Side-chain swaps in a nanobody designed against a Microbacterium DUF306 protein

Target, a DUF306 domain-containing protein from Microbacterium: MSITIAAVLALTGCAGPQITSPVGEWVAVNDDDGSLSIRPDGTFTMTDASFNPLQGRDADNDFNATGTWLTARDNAEIALDFEEASQGSRDVEPRIYFVPFRSGTLRFQDAEGLFDIEFRLVDETSE

Starting nanobody binder, numbered sequentially along the chain rather than by an antibody scheme: QVQLQESGGGLVQPGGSLRLSCAASGRILSIPRSSWFRQAPGKEREFVATAFEGLGSTFYADSVQGRFTVSRDNAKNTVYLQMNSLKPEDTAVYYCAIYAWLSDDDLRKYWGQGTQVTVSS

Computed backbone of the complex, before any changes:
């Protein structure tokens, strides 16, 4: 039995649970920008993304990657180590990418403004 | 320059135990994540276990759950894999991997060279 969760839920009325872990299934807020699965074993998969965060470019829903993750900067960011990545049939050079993480959102934003894609956790009770 | 040295592998009978060590040397600020992987001949490398310092959690592959335990000694920058109730299918080269902060803005990933574990009667 999880003692901490039961006690907290009994006392609160307005705000939903704090999202302090990135684990889960994430979909882009704008429907065709891709999906991201972040798993408890420390792995992730990004699928059919409309953007290539590693090269700072648009993609045609053909950026795909796998790798490992960890939290960073007191949970303000997630480090995604893109260990294998492709855009279409081309391999993309691996690197670690830091993405802002707050309350149910991950935001991939290019410094040059080429993309600004927000992902949200999939609500498993609604699905 | 950061280097990883695995040790503690060897030959052991089924049901036996081994403790693997992965010592990180060099200038390291912290190690937020450490993992163990293994690769048997002719197979792809597979995940064994991971530990997150920031979250205080551990994760294990189903095949080792309940038999293997990760731990660490932060003073020595060393990560351990305690392997109990070993089976022949645990035979593999075991690799440690860590993420290390070298500074506030410099996060790097490092792999060890591997240590052989052989479980055979």
């Amino acid at each position: 039995m999880s003692i901490t969760i039961a006690a907290v839920l009994a006392l609160t009325g307005c705000a939903g649970p704090q999202i302090t872990s990135p684990v889960g299934e994430w979909v882009a807020v704008n429907d065709d920008d891709g999906s991201l699965s972040i798993r408890p074993d420390g792995t992730f998969t990004m699928t059919d993304a409309s953007f290539n965060p590693l090269q700072g470019r648009d993609a045609d829903n053909d950026f795909n990657a796998t790798g490992t993750w960890l939290t960073a900067r007191d949970n303000a960011e997630i480090a995604l180590d893109f260990e294998e990545a492709s855009q279409g049939s081309r391999d993309v050079e691996p690197r670690i990418y830091f993405v802002p993480f707050r309350s149910g959102t991950l935001r991939f934003q290019d410094a040059e403004g080429l993309f600004d894609i927000e992902f949200r956790l999939v609500d498993e009770t609604s699905e | 320059q950061v280097q990883l040295q695995e040790s503690g592998g060897g030959l052991v009978q089924p049901g036996g135990s081994l403790r693997l060590s992965c010592a990180a040397s060099g200038r390291i600020l912290s190690i937020p994540r450490s993992s163990w992987f293994r690769q048997a001949p002719g197979k792809e490398r597979e995940f064994v276990a991971t530990a997150f310092e920031g979250l205080g959690s551990t994760f294990y592959a189903d095949s080792v759950q309940g038999r293997f335990t990760v731990s660490r000694d932060n003073a020595k920058n060393t990560v351990y894999l305690q392997m109990n109730s070993l089976k022949p299918e645990d035979t593999a080269v075991y690799y440690c991997a860590i993420y290390a902060w070298l500074s506030d803005d410099d996060l790097r990933k490092y792999w060890g060279q591997g240590t052989q574990v052989t479980v055979s009667s």

All structures and binding effects described here are predicted by computation, and none has been measured.

1. The first step makes the swap P32Y in the binder's CDR1, and the result ranks far lower than the starting design. Pro32 rests against Leu70, a hydrophobic residue on one of the target's strands. With tyrosine in its place the binder cannot be positioned reliably, so the new contacts are unknown. Proline is compact and restricts the backbone, and replacing it may disturb both the local fit and the shape of the loop. The starting design remains the template, the best design so far, on which the next swap is made.

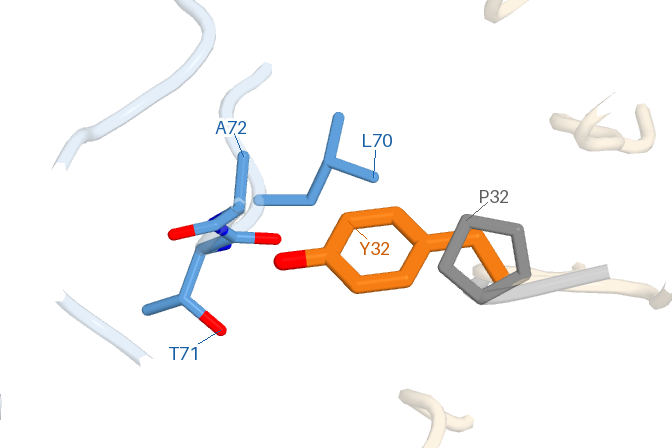
P32Y near target Leu70, Thr71 and Ala72, with the variant laid onto the earlier design's pose and, as in all close-ups, the old side chain gray, the new one orange and target residues blue. Dashes in these pictures mark polar contacts in a single prediction; the discussion ignores those that don't recur across predictions.

2. Y99F, in CDR3, brings a large predicted loss. The binder's Tyr99 lies against target Leu70, Asp81 and Ile96 and forms hydrogen bonds with Thr68 and Asp81. Phenylalanine keeps the ring but lacks the hydroxyl, and the variant has no dependable binding geometry. Because the chemical difference is so small, the hydroxyl and its polar partners appear essential to this arrangement. Tyr99 stays.

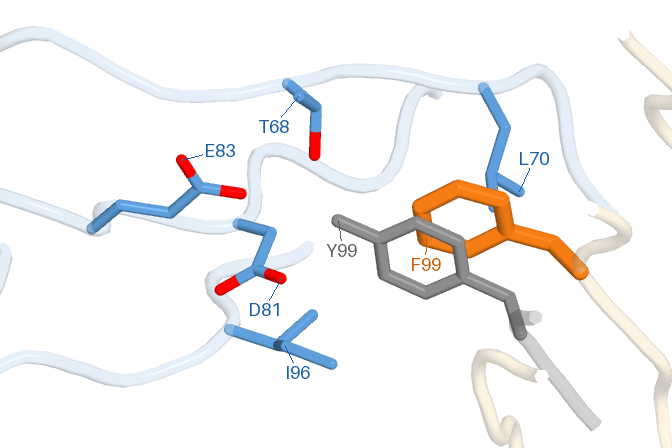
Y99F with target Thr68, Leu70, Asp81, Glu83 and Ile96.

3. With F59M in CDR2, predicted affinity decreases. The binder's Phe59 sits against Pro40 and Asp41 in a target loop, whereas the methionine variant cannot be placed with any certainty. Methionine is also hydrophobic, but it is narrow and flexible. A flat aromatic face often pairs well with a proline ring, which may be what is missing here. The template is unchanged.

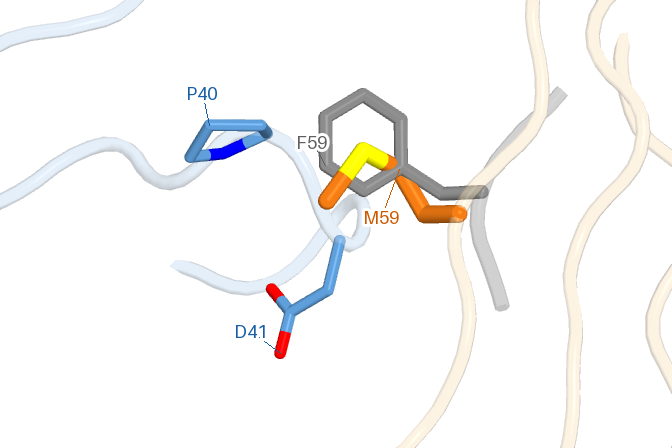
F59M beside target Pro40 and Asp41.

4. The swap F52N, in CDR2, makes the design more likely to bind, by the model. The binder's Phe52 touches target Trp69 and Leu70, while Asn52 makes no lasting contact. Elsewhere, binder Arg33 loses its hydrogen bond to the backbone of target Gly42, and binder Tyr99 now leans on Thr68 instead of hydrogen bonding to it. These mostly lost contacts do not explain the gain, although a smaller side chain might let the surrounding loops settle more comfortably. The F52N design becomes the template.

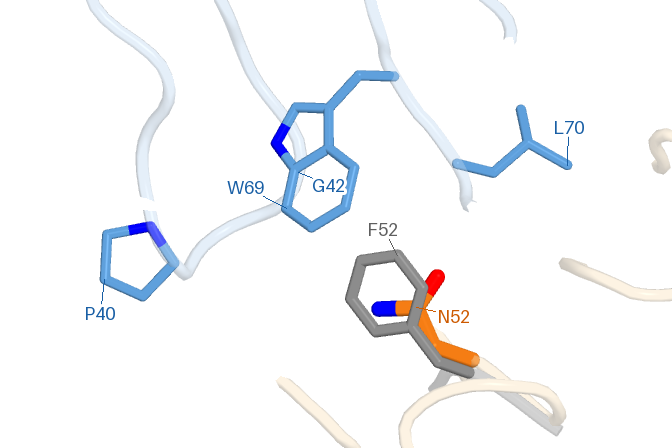
F52N with target Pro40, Gly42, Trp69 and Leu70.

5. For Y99H, in CDR3, the predicted effect is strongly negative. In the current template, Tyr99 lies against target Thr68, Leu70, Asp81 and Ile96 and hydrogen bonds to Asp81. The histidine variant yields no reliable complex. Histidine is aromatic and can donate a hydrogen bond, but it is shorter and more polar than tyrosine. It probably cannot cover the hydrophobic residues and reach the carboxylate at once, and it is not carried forward.

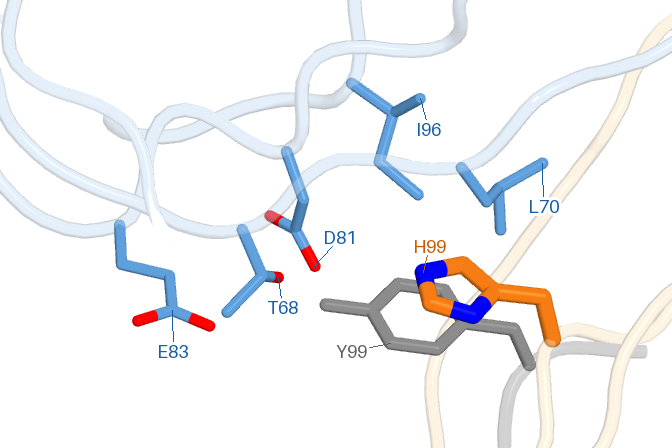
Y99H with target Thr68, Leu70, Asp81, Glu83 and Ile96.

6. Y99R, at the same CDR3 position, ranks far lower than the template. Arginine could in principle pair with target Asp81, the hydrogen-bond partner of Tyr99, yet the model finds no convincing placement for the variant. A flexible, charged side chain is presumably a poor substitute for the ring next to target Leu70 and Ile96. The template keeps its tyrosine.

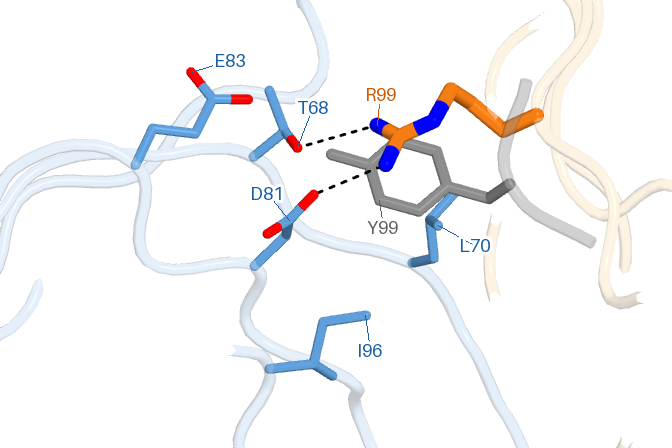
Y99R with target Thr68, Leu70, Asp81, Glu83 and Ile96.

7. After G54P in CDR2, predicted affinity is essentially unchanged. The binder's Gly54 only grazes target Thr71, and Pro54 makes no persistent contact. The loop seems to tolerate a more constrained residue, but proline offers no polar side-chain group to the threonine. With nothing gained, the template retains Gly54.

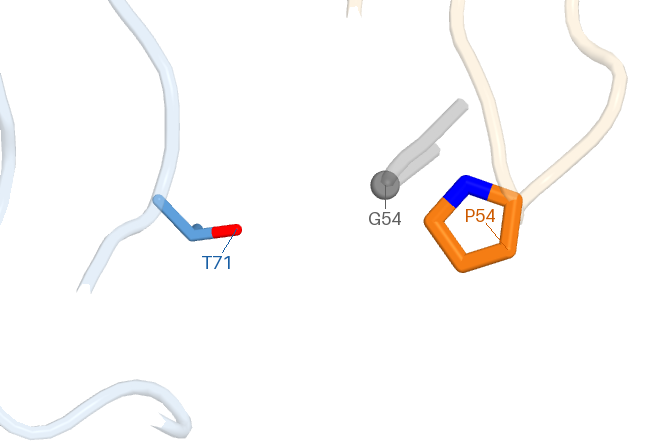
G54P near target Thr71.

8. K109Y, in CDR3, makes the design much less likely to bind, by the model. In the template, the binder's Lys109 forms salt bridges with target Asp81 and Glu83, which lie side by side on a strand. The tyrosine variant has no well-defined position on the target. Tyrosine can donate a hydrogen bond but carries no positive charge, so the loss probably reflects an acidic patch left without its counterion, and perhaps the bulk of the ring. Lys109 stays.

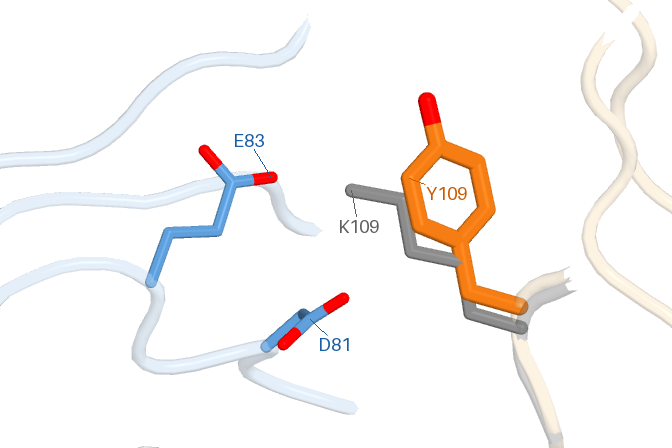
K109Y facing target Asp81 and Glu83.

9. The swap G54N, in CDR2, gives a predicted gain. Where Gly54 hardly reaches target Thr71, Asn54 hydrogen bonds to both its backbone and its side chain. The binder's Thr50 also comes to rest on target Asp41, while binder Lys109 gives up its salt bridge to Asp81 and keeps the one to Glu83. A short amide can both donate and accept hydrogen bonds, which suits the polar groups of a threonine. Since proline brings no benefit here, those bonds are a likelier source of the gain than simply replacing a flexible glycine. The template is now F52N/G54N.

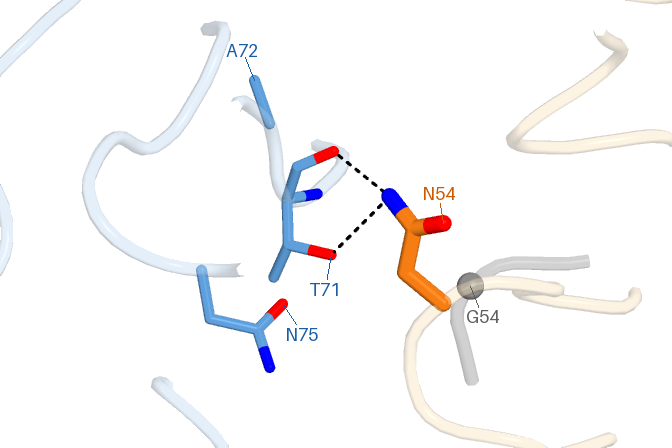
G54N with target Thr71, Ala72 and Asn75.

10. Y99F is made in CDR3 of the new template, and predicted affinity decreases sharply. Tyr99 now hydrogen bonds to target Glu83 as well as Asp81, with its ring still among Thr68, Leu70 and Ile96. Without the hydroxyl, the binder again cannot be placed reliably. The added bonds at binder Asn54 evidently do not compensate, and the swap is dropped.

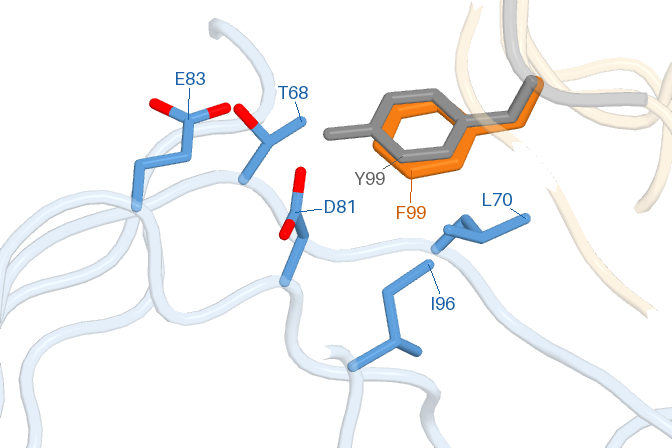
Y99F in the F52N/G54N template, with target Thr68, Leu70, Asp81, Glu83 and Ile96.

11. With F59I in CDR2, the design ranks far lower. Phe59 covers both Pro40 and Asp41 of the target, but Ile59 reaches only Asp41. Other binder residues shift too: Thr50 leaves Asp41, Leu107 leaves Leu70, and Arg33 loses its hydrogen bond to the Trp69 backbone. New contact between binder Arg33 and target Thr68, and a restored salt bridge from Lys109 to Asp81, do not offset this. Together with the methionine result, this suggests that the Pro40 loop needs a broad ring and that hydrophobicity alone is insufficient. Phe59 is kept.

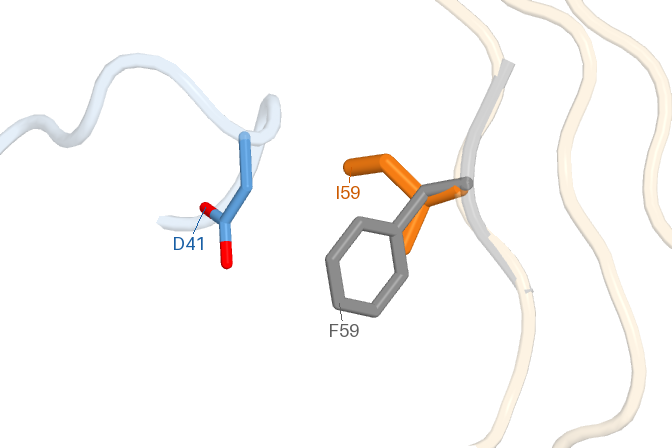
F59I beside target Asp41, with the old binder laid onto the new pose.

12. For R33Q, in CDR1, the predicted effect is positive. In the template, the binder's Arg33 hydrogen bonds to the backbone of target Trp69. Gln33 gives up that bond and instead lies against Leu70. A shorter, uncharged side chain may be easier to accommodate beside a leucine, since burying part of an arginine carries a desolvation cost that a backbone hydrogen bond may not repay. The template becomes R33Q/F52N/G54N.

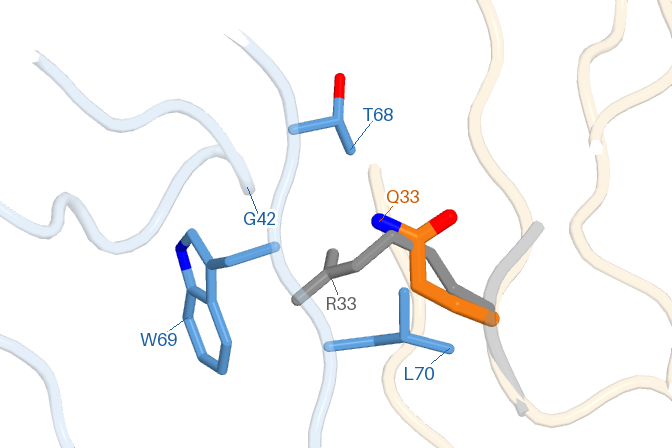
R33Q with target Gly42, Thr68, Trp69 and Leu70.

13. S57Q, in CDR2, leads to a predicted loss. Ser57 has no regular contact with the target, whereas Gln57 touches Val8 in the target's hydrophobic N-terminal stretch. The binder's Trp101 also gains contact with target Ala72, but binder Phe47 and Thr50 both come away from Asp41. The longer side chain may therefore buy a peripheral contact at the expense of the fit around the Asp41 loop. The template keeps Ser57.

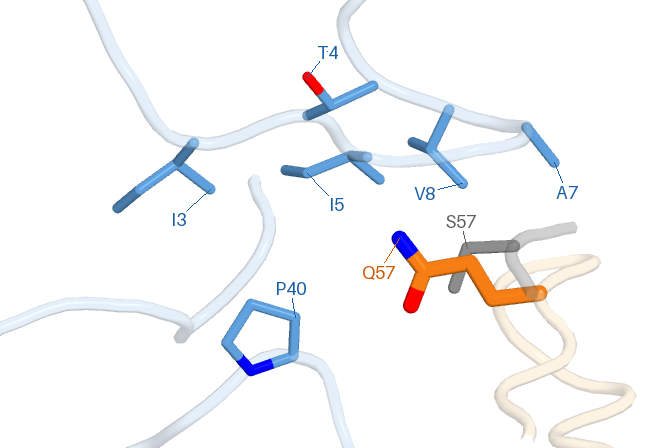
S57Q with target Ile3, Thr4, Ile5, Ala7, Val8 and Pro40.

14. The swap P32I, in CDR1, leaves the design far less likely to bind, by the model. Ile32 touches target Leu70 just as Pro32 does, but the binder's Leu107 loses its own contact with that leucine. This small change only partly accounts for so large a drop. Since tyrosine also fares badly here, proline's compact shape or its hold on the loop backbone probably matters more than hydrophobic contact as such. Pro32 stays.

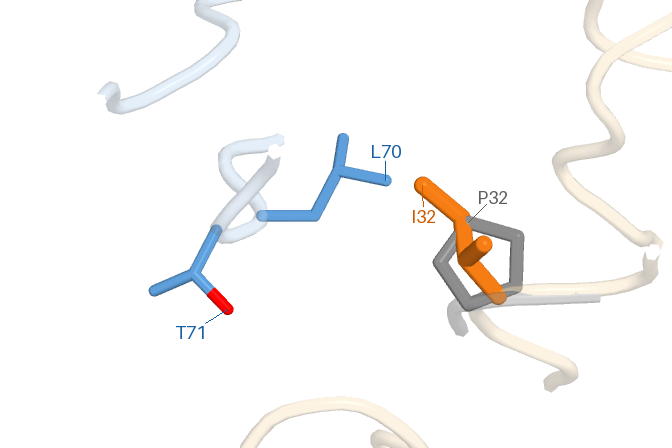
P32I beside target Leu70 and Thr71.

15. Y99K, in CDR3, ranks much lower than the template. Tyr99 hydrogen bonds to target Asp81 and Glu83 while lying against Thr68, Leu70 and Ile96, and the lysine variant gives no trustworthy complex. Lysine complements the acids in charge, but its thin chain is unlikely to replace the ring's broad surface. It would also add a positive charge to a patch that binder Lys109 already serves. The template is unchanged.

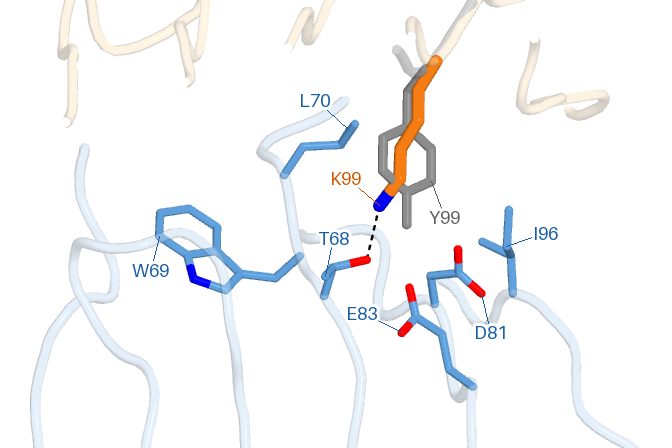
Y99K with target Thr68, Trp69, Leu70, Asp81, Glu83 and Ile96.

16. Y99R is made in CDR3 of the R33Q/F52N/G54N template, and the predicted effect is strongly negative. As in step 6, the binder's position becomes uncertain once Tyr99 is gone. Arginine has a flat, hydrogen-bonding end, but it apparently cannot reproduce a rigid ring over target Leu70 and Ile96 that directs a hydroxyl toward Asp81 and Glu83. Tyr99 is retained.

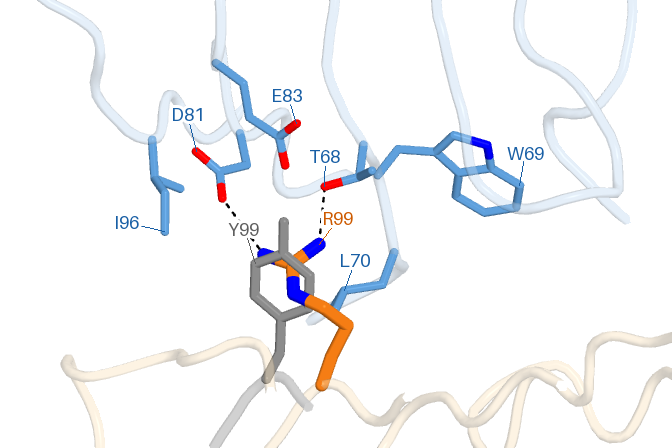
Y99R in the R33Q/F52N/G54N template, with target Thr68, Trp69, Leu70, Asp81, Glu83 and Ile96.

The best design overall is R33Q/F52N/G54N, which ranks far higher than the starting nanobody and has a confidently predicted interface.

Its sequence is: QVQLQESGGGLVQPGGSLRLSCAASGRILSIPQSSWFRQAPGKEREFVATANENLGSTFYADSVQGRFTVSRDNAKNTVYLQMNSLKPEDTAVYYCAIYAWLSDDDLRKYWGQGTQVTVSS

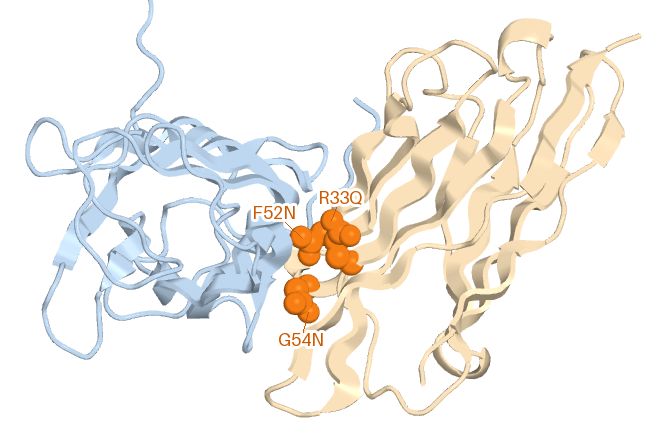
The whole final complex, with the target pale blue, the binder pale orange and the side chains that differ from the start shown as orange spheres.

The predictions favor a binder that covers the target's hydrophobic Leu70, Ile96 and Phe98 while satisfying the neighboring acids Asp81 and Glu83. Binder Tyr99 links the two surfaces and appears to need both its ring and its hydroxyl, since phenylalanine, histidine, arginine and lysine all bring large predicted losses. Around target Leu70, the model favors proline at binder position 32 and neutral glutamine over arginine at 33. At 109 it favors keeping lysine, whose charge pairs with Glu83.

In CDR2, the favored residues are an aromatic Phe59 against target Pro40 and Asp41, and a short polar Asn54 that hydrogen bonds to the Thr71 backbone. Asparagine is preferred to phenylalanine at 52, and serine to glutamine at 57, although neither preferred residue holds the target directly.

Other binder residues complete the modelled interface but are not varied, so their requirements are untested. Framework Phe47 and CDR2 Thr50 meet target Asp41, and Leu55 rests on Trp69 and Thr71. Trp101 lies against Phe98, and Leu107 spans Leu70, Ile96 and Phe98. Target Arg73 pairs with binder Asp105 and with the backbone of Asp104.

The predictions argue against replacing Tyr99 or Pro32, putting an aliphatic side chain at 59, exchanging the charge at 109 for a ring, or reaching for a peripheral contact from 57 that loosens the fit at target Asp41.